# Nanobody variants against a bacterial acylphosphatase

The site on this bacterial acylphosphatase posed a mixed chemical problem. One helix presented phenylalanines and a methionine beside charged arginine and glutamate side chains, so a binder had to cover a greasy surface while accommodating the charges around it. A series of nanobody variants was ranked against this site. All structures and effects described here came from computational prediction, not measurement, and may not reflect real binding.

Target sequence: MVRFYFRFTGRVQGVGFRFFVAMNAERCHLTGWVKNMSDGSVTAEVQGTRVEIEKFLNLIQTGNRFVRVDEIEKEERPYEENEKRFHVRY

Starting nanobody: QLQLVESGGGLVQAGGSMRLSCAASGTITDYVVGWHRQAPGKQRELVARIYGGVVEWDDSVKGRFTISRDNTKNTVYLQMNSLKVEDTAVYYCAADSDPEDAGFSIDYDYWGQGTQVTVSS

Here is the predicted structure of the unmutated complex.
Amino acid sequence: MVRFYFRFTGRVQGVGFRFFVAMNAERCHLTGWVKNMSDGSVTAEVQGTRVEIEKFLNLIQTGNRFVRVDEIEKEERPYEENEKRFHVRY
Amino acid sequence: QLQLVESGGGLVQAGGSMRLSCAASGTITDYVVGWHRQAPGKQRELVARIYGGVVEWDDSVKGRFTISRDNTKNTVYLQMNSLKVEDTAVYYCAADSDPEDAGFSIDYDYWGQGTQVTVSS
Repeated sequence: MVRFYFRFTGRVQGVGFRFFVAMNAERCHLTGWVKNMSDGSVTAEVQGTRVEIEKFLNLIQTGNRFVRVDEIEKEERPYEENEKRFHVRY
Repeated sequence: QLQLVESGGGLVQAGGSMRLSCAASGTITDYVVGWHRQAPGKQRELVARIYGGVVEWDDSVKGRFTISRDNTKNTVYLQMNSLKVEDTAVYYCAADSDPEDAGFSIDYDYWGQGTQVTVSS
């Protein structure tokens, strides 16, 4: 079990990206959160197995017709025990 | 063809509460279901949506509105608390079978006819 912080930049706000991230995290059995930032980026912390996180990132990088992800920053973070779900944070 | 029927709208005083219901004609378990609203002279905007265990709210209603789903009744609810005059609008239920296409509220496959919510001061 590992945990990563991500910062997504591109056309990622106002296009449903938080919901897109949260849905794909749930499909990959990941826990954590996603948040819009005032600078126009979207950040997340995502926790699960490396295989599930890799699948998640592939889905996010594929995007959809509204979302364009230009860059992804990634940092490892401490694992959070007892985190049970993924949610949109405000 | 999925049909959506909104109910529960009406007149309420500011600070009050109201619960909207969106009844679907069939199973909605795998749909993104959202509540949208359109105030006079404004564009239709997303209020809240739900898919599986994931919920998203517009920032303007965070902490005041709650969206929930009862799959046994094929119904989605919008609980609105601490209502403001600015919440006055026609509220629409919408559903989309492709959650990735629901990025913008304008691309939902199915829409209800709307229910009026009027908040008086």

Residues were numbered sequentially along each chain, not by an antibody scheme. Each trial was made from the running best, initially the starting nanobody, and compared with it.

## CDR1 and the acidic residues of CDR2 and CDR3

In trial 1, the binder carrying valine 32 to alanine showed a predicted loss of affinity relative to the running best. Val32 in CDR1 had rested against target Phe19, and the variant could not be placed reliably on the target. Removing two methyl groups may have left the ring poorly covered.

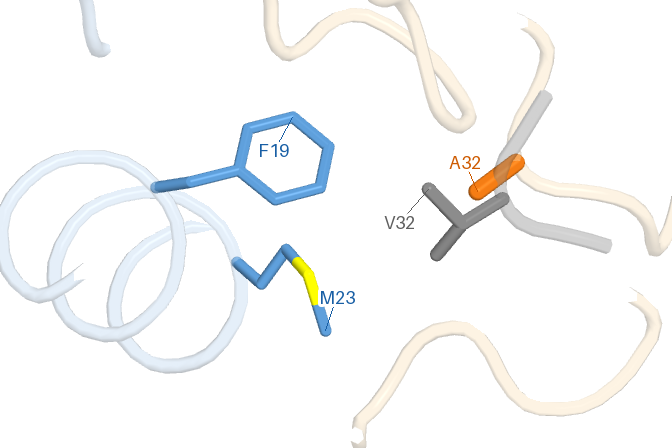
Binder valine 32 to alanine near target Phe19 and Met23, with the old side chain gray, the new one orange and target residues blue. These views use one predicted model apiece and draw its polar contacts as dashes; the text follows the consensus of the predictions, so the two can differ.

After glutamate 56 to aspartate and aspartate 101 to glutamate in trial 2, modelled binding was worse. Binder Glu56 had formed a salt bridge with target Arg18 and lain against target Phe19, whereas binder Asp101 had only grazed the target. Shortening residue 56 was a plausible cause, but the mutations were not separated and the binding geometry was uncertain.

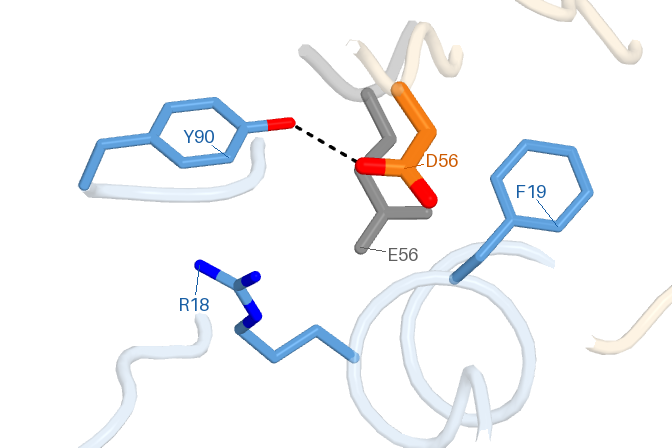
Binder glutamate 56 to aspartate, with target Arg18, Phe19 and Tyr90.

Trial 3, glutamate 56 to phenylalanine with glutamate 100 to tyrosine, gave a predicted affinity loss. The two binder carboxylates had paired with target Arg18 and Arg27, respectively. No dependable complex emerged, perhaps because neutral rings could replace neither salt bridge.

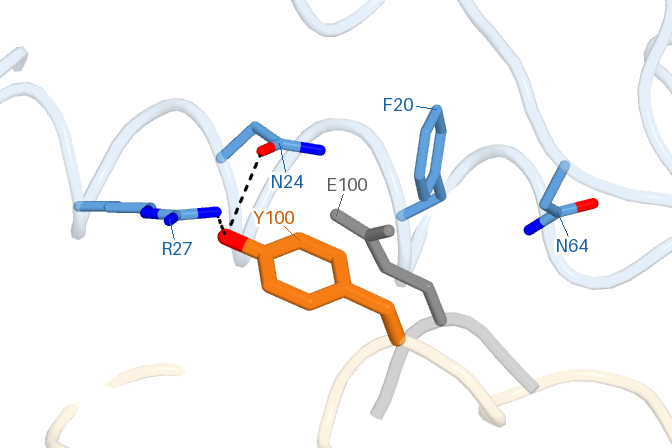
Binder glutamate 100 to tyrosine, with target Phe20, Asn24, Arg27 and Asn64.

With glycine 52 to asparagine and phenylalanine 104 to tryptophan in trial 4, the computed complex appeared less stable. Binder Gly52 had lain at the edge of target Glu26, and binder Phe104 against target Gly14, Val15 and Phe66. Either larger residue might have crowded the interface, although the model was too uncertain to show this.

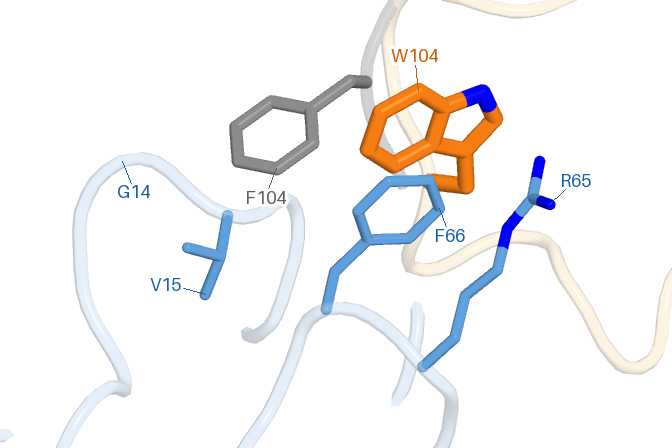
Binder phenylalanine 104 to tryptophan, overlaid on the earlier pose with target Gly14, Val15, Arg65 and Phe66.

## CDR2 and CDR3 along the target helix

In trial 5, the tyrosine 51 to arginine variant was predicted to bind worse than the running best. Binder Tyr51 had covered target Phe19 and Met23, and the variant had no well-defined placement. A flexible cation was probably a poor substitute for a ring on this nonpolar patch.

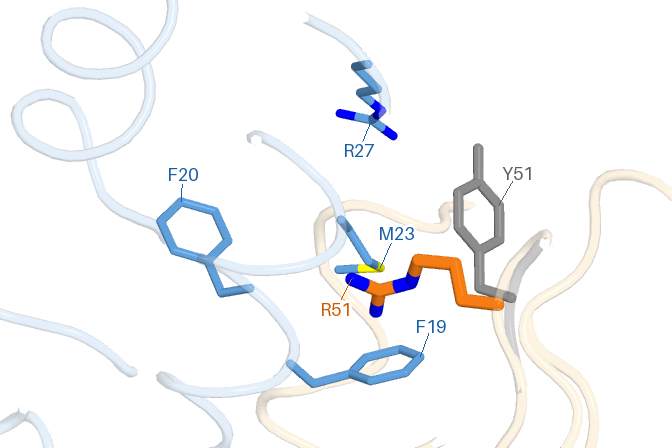
Binder tyrosine 51 to arginine, overlaid on the earlier pose with target Phe19, Phe20, Met23 and Arg27.

Trial 6 combined isoleucine 50 to phenylalanine with tyrosine 51 to glutamate, and predicted affinity went down. Binder Ile50 had only brushed target Phe19, so exchanging the neighbouring ring for a charge seemed the likelier cause. The complex was not modelled reliably enough to confirm this.

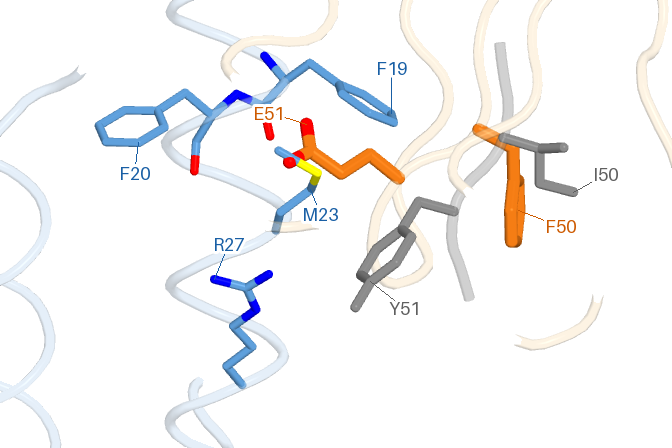
Binder isoleucine 50 to phenylalanine and tyrosine 51 to glutamate, overlaid on the earlier pose with target Phe19, Phe20, Met23 and Arg27.

In trial 7, the binder carrying glycine 103 to alanine showed a large gain in predicted affinity and became the running best. The CDR3 glycine had skimmed target Val15, Gly16 and Phe66, whereas alanine packed against target Phe20. Binder Phe104 traded target Gly14 for Phe20 and Asn64, and binder Glu56 added packing against target Arg18, although binder Asp107 lost its salt bridge to target Arg65. The added methyl probably buried more nonpolar surface and may also have stiffened the loop.

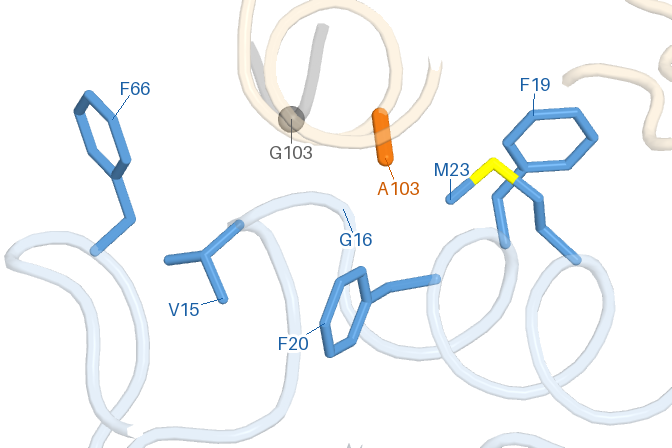
Binder glycine 103 to alanine, with target Val15, Gly16, Phe19, Phe20, Met23 and Phe66.

After tyrosine 51 to glutamine in trial 8, modelled binding was far worse. The binder's ring had by then spanned target Phe19, Met23 and Arg27, and no convincing complex was found without it. Because glutamine is neutral, the loss pointed to missing ring packing even where no charge was introduced.

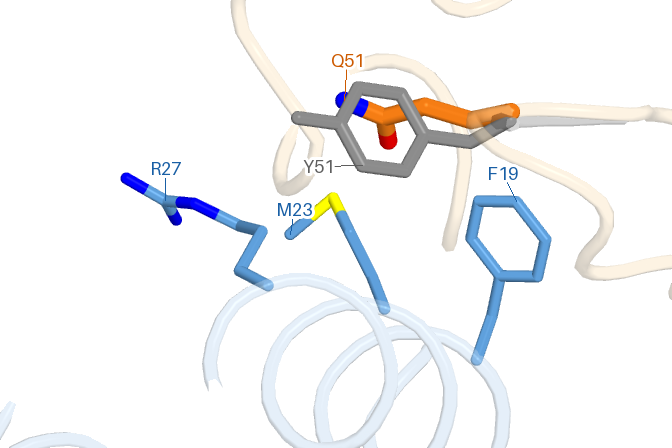
Binder tyrosine 51 to glutamine, overlaid on the earlier pose with target Phe19, Met23 and Arg27.

Trial 9, valine 55 to threonine, gave a predicted affinity gain and was carried forward. This CDR2 residue made glancing contact with target Val88 before, and with target Phe19 and Val88 afterwards. Such marginal contacts did not explain the gain.

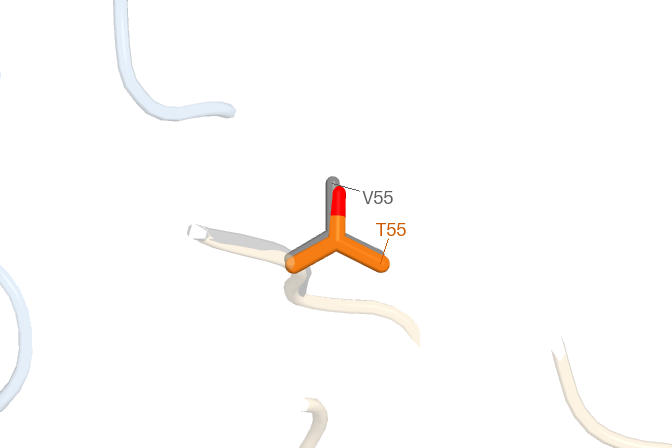
Binder valine 55 to threonine, with no target residue close enough to be drawn.

With tyrosine 51 to phenylalanine in trial 10, the computed complex appeared about as stable as the running best, which kept tyrosine. Both rings contacted target Phe19, Met23 and Arg27, suggesting that the aromatic surface mattered and the hydroxyl added little.

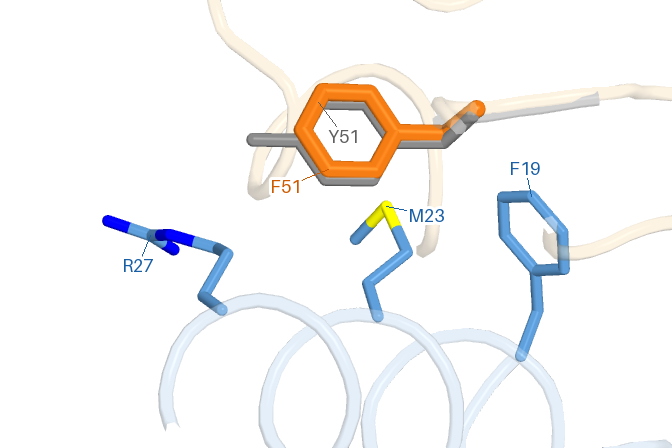
Binder tyrosine 51 to phenylalanine, with target Phe19, Met23 and Arg27.

## Around target Met23, Glu26 and Arg27

In trial 11, the variant with proline 99 to leucine and aspartate 101 to arginine was predicted to bind better, and both mutations were kept. Binder Leu99 reached target Met23 and Arg27, where proline had met only Met23. Binder Val32 also gained contact with target Met23, and binder Tyr51 with target Glu26. Binder residue 101 had no persistent partner in either form, but neither mutation was tested alone, so the credit could not be assigned.

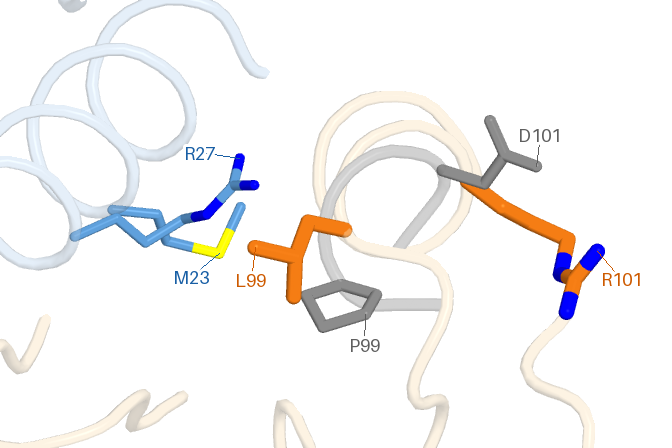
Binder proline 99 to leucine and aspartate 101 to arginine, with target Met23 and Arg27.

Trial 12 paired tyrosine 51 to aspartate with threonine 55 to leucine, and predicted affinity fell steeply. Binder Tyr51 had lain across target Phe19, Met23, Glu26 and Arg27, while binder Thr55 was peripheral. The variant lacked a trustworthy pose, as had the others without a ring at position 51, though the leucine may have contributed.

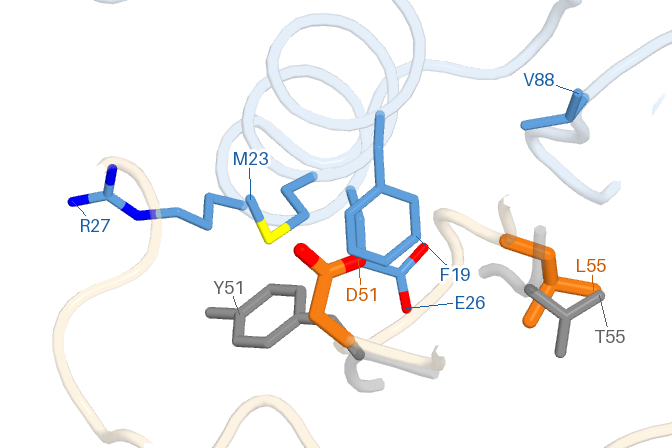
Binder tyrosine 51 to aspartate and threonine 55 to leucine, overlaid on the earlier pose with target Phe19, Met23, Glu26, Arg27 and Val88.

In trial 13, the binder carrying valine 32 to isoleucine and glycine 53 to histidine showed essentially no change in predicted affinity and was not retained. Binder Ile32 still met target Phe19 and Met23. Binder His53 preserved the hydrogen bond to target Glu26, presumably because that bond used the backbone, although binder Tyr51 lost its contact with the same glutamate.

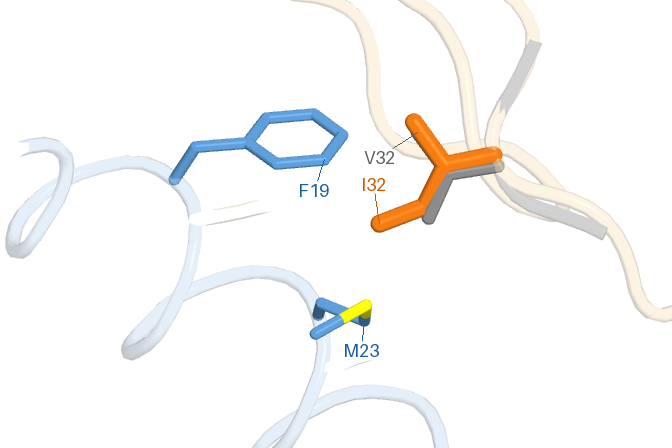
Binder valine 32 to isoleucine, with target Phe19 and Met23.

## CDR2 beside target Arg18 and Phe19

After arginine 49 to leucine and threonine 55 to aspartate in trial 14, modelled binding was far worse. Binder Arg49 had leaned on target Phe19, which binder Thr55 only grazed. Loss of the arginine contact or the more negative charge could have been responsible, but the variant's placement was unresolved.

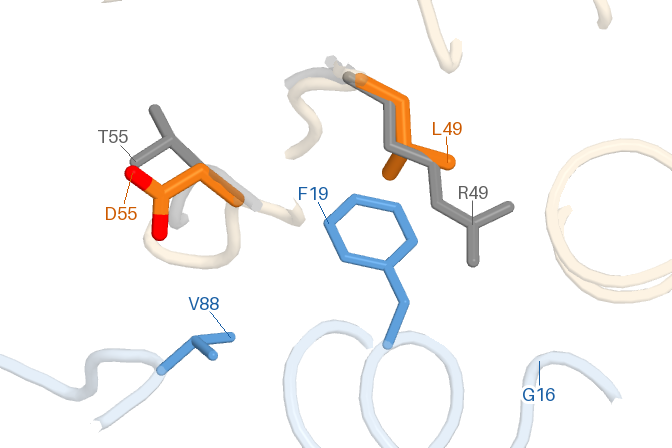
Binder arginine 49 to leucine and threonine 55 to aspartate, overlaid on the earlier pose with target Gly16, Phe19 and Val88.

Trial 15, glutamate 56 to glycine, gave a large predicted affinity loss. The salt bridge to target Arg18 disappeared along with packing against target Arg18 and Phe19, leaving only faint contact with target Phe19 and Tyr90. Glutamate thus seemed to supply both a charge and a useful aliphatic stem.

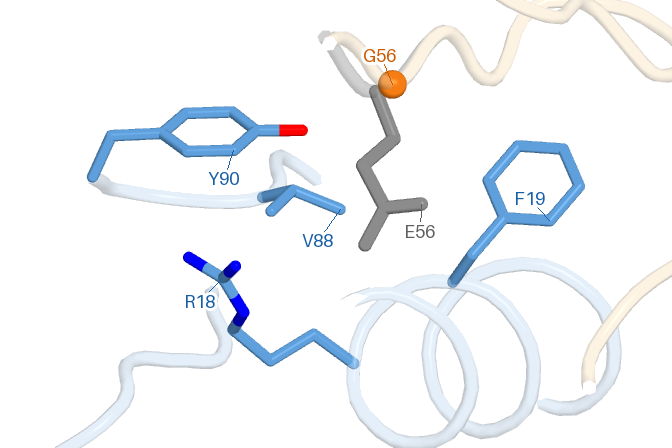
Binder glutamate 56 to glycine, with target Arg18, Phe19, Val88 and Tyr90.

With isoleucine 50 to valine and glutamate 56 to aspartate in trial 16, the computed complex appeared far less stable. Binder Asp56 kept the salt bridge to target Arg18 but no longer packed against it, and binder Tyr51 lost contact with target Phe19. Charge alone therefore seemed insufficient at position 56, although binder residue 50, still barely in contact, could have acted indirectly.

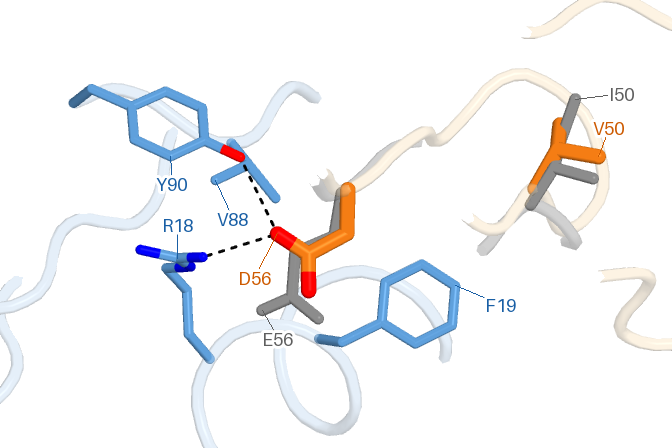
Binder isoleucine 50 to valine and glutamate 56 to aspartate, with target Arg18, Phe19, Val88 and Tyr90.

## The helix face and its neighbouring loops

In trial 17, the leucine 99 to isoleucine variant was predicted to bind about as well as the running best, so leucine stayed. Both isomers contacted target Met23 and Arg27, suggesting that branching mattered little despite some shifts in nearby packing.

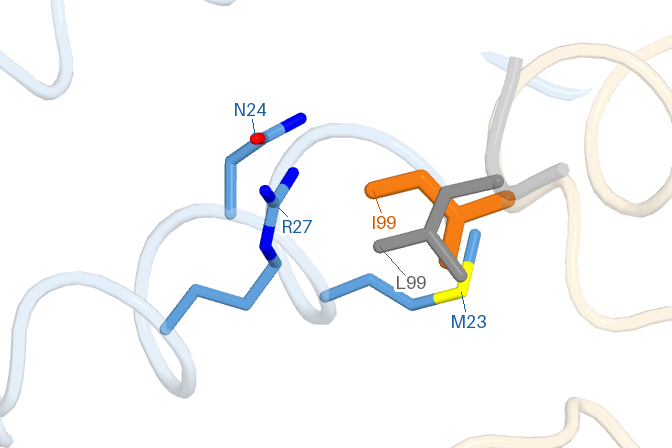
Binder leucine 99 to isoleucine, with target Met23, Asn24 and Arg27.

Trial 18 changed arginine 49 to asparagine, and predicted affinity dropped sharply. Binder Asn49 still touched target Phe19, but binder Tyr51 lost target Phe19 and Arg27, and binder Glu56 lost its packing against target Arg18. The long arginine may have held these CDR2 neighbours in place.

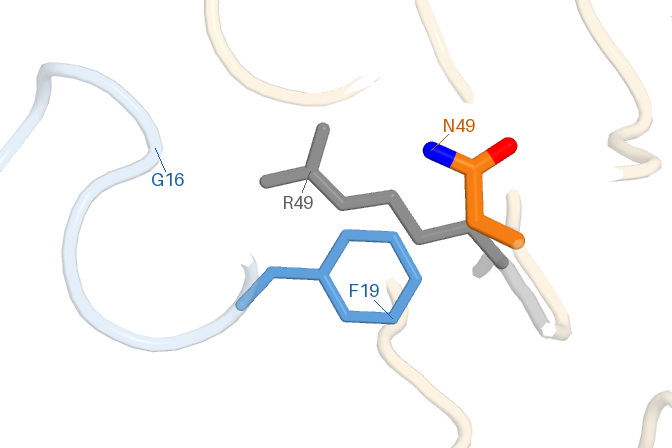
Binder arginine 49 to asparagine, with target Gly16 and Phe19.

In trial 19, the binder carrying phenylalanine 104 to tyrosine showed no appreciable change in predicted affinity and was not kept. Either ring nestled among target Val15, Gly16, Phe17, Phe20, Asn64 and Val67, so the hydroxyl was apparently tolerated without benefit.

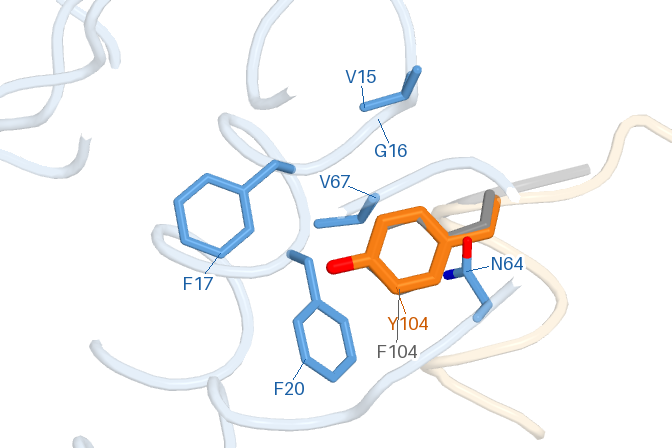
Binder phenylalanine 104 to tyrosine, with target Val15, Gly16, Phe17, Phe20, Asn64 and Val67.

## The interface as a whole

The best design overall combined valine 55 to threonine, proline 99 to leucine, aspartate 101 to arginine and glycine 103 to alanine. It was predicted to bind far better than the start, and its interface was modelled with confidence.

Final nanobody: QLQLVESGGGLVQAGGSMRLSCAASGTITDYVVGWHRQAPGKQRELVARIYGGVTEWDDSVKGRFTISRDNTKNTVYLQMNSLKVEDTAVYYCAADSDLERAAFSIDYDYWGQGTQVTVSS

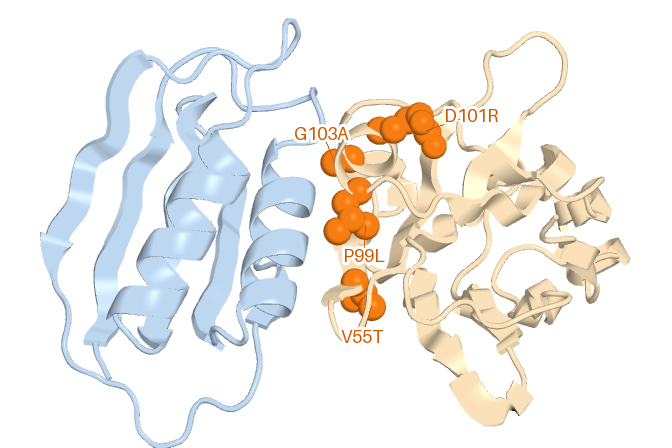
The final complex, with the target pale blue, the binder pale orange and side chains that differ from the start as orange spheres.

The predictions favored a binder that covered target Phe19, Phe20 and Met23 while engaging the flanking charges. In CDR2, this meant tyrosine or phenylalanine at 51, arginine at 49 and glutamate at 56 facing target Arg18. Binder residues 53 and 57 added backbone hydrogen bonds to target Glu26 and Tyr90, and threonine was preferred at 55 for unclear reasons. Elsewhere in the binder, the models favored valine or isoleucine at 32, leucine or isoleucine at 99 (tested only alongside Arg101), alanine over glycine at 103, and phenylalanine or tyrosine at 104. They argued against polar, nonaromatic residues at 51 and against shortening the side chains at 32, 49 or 56.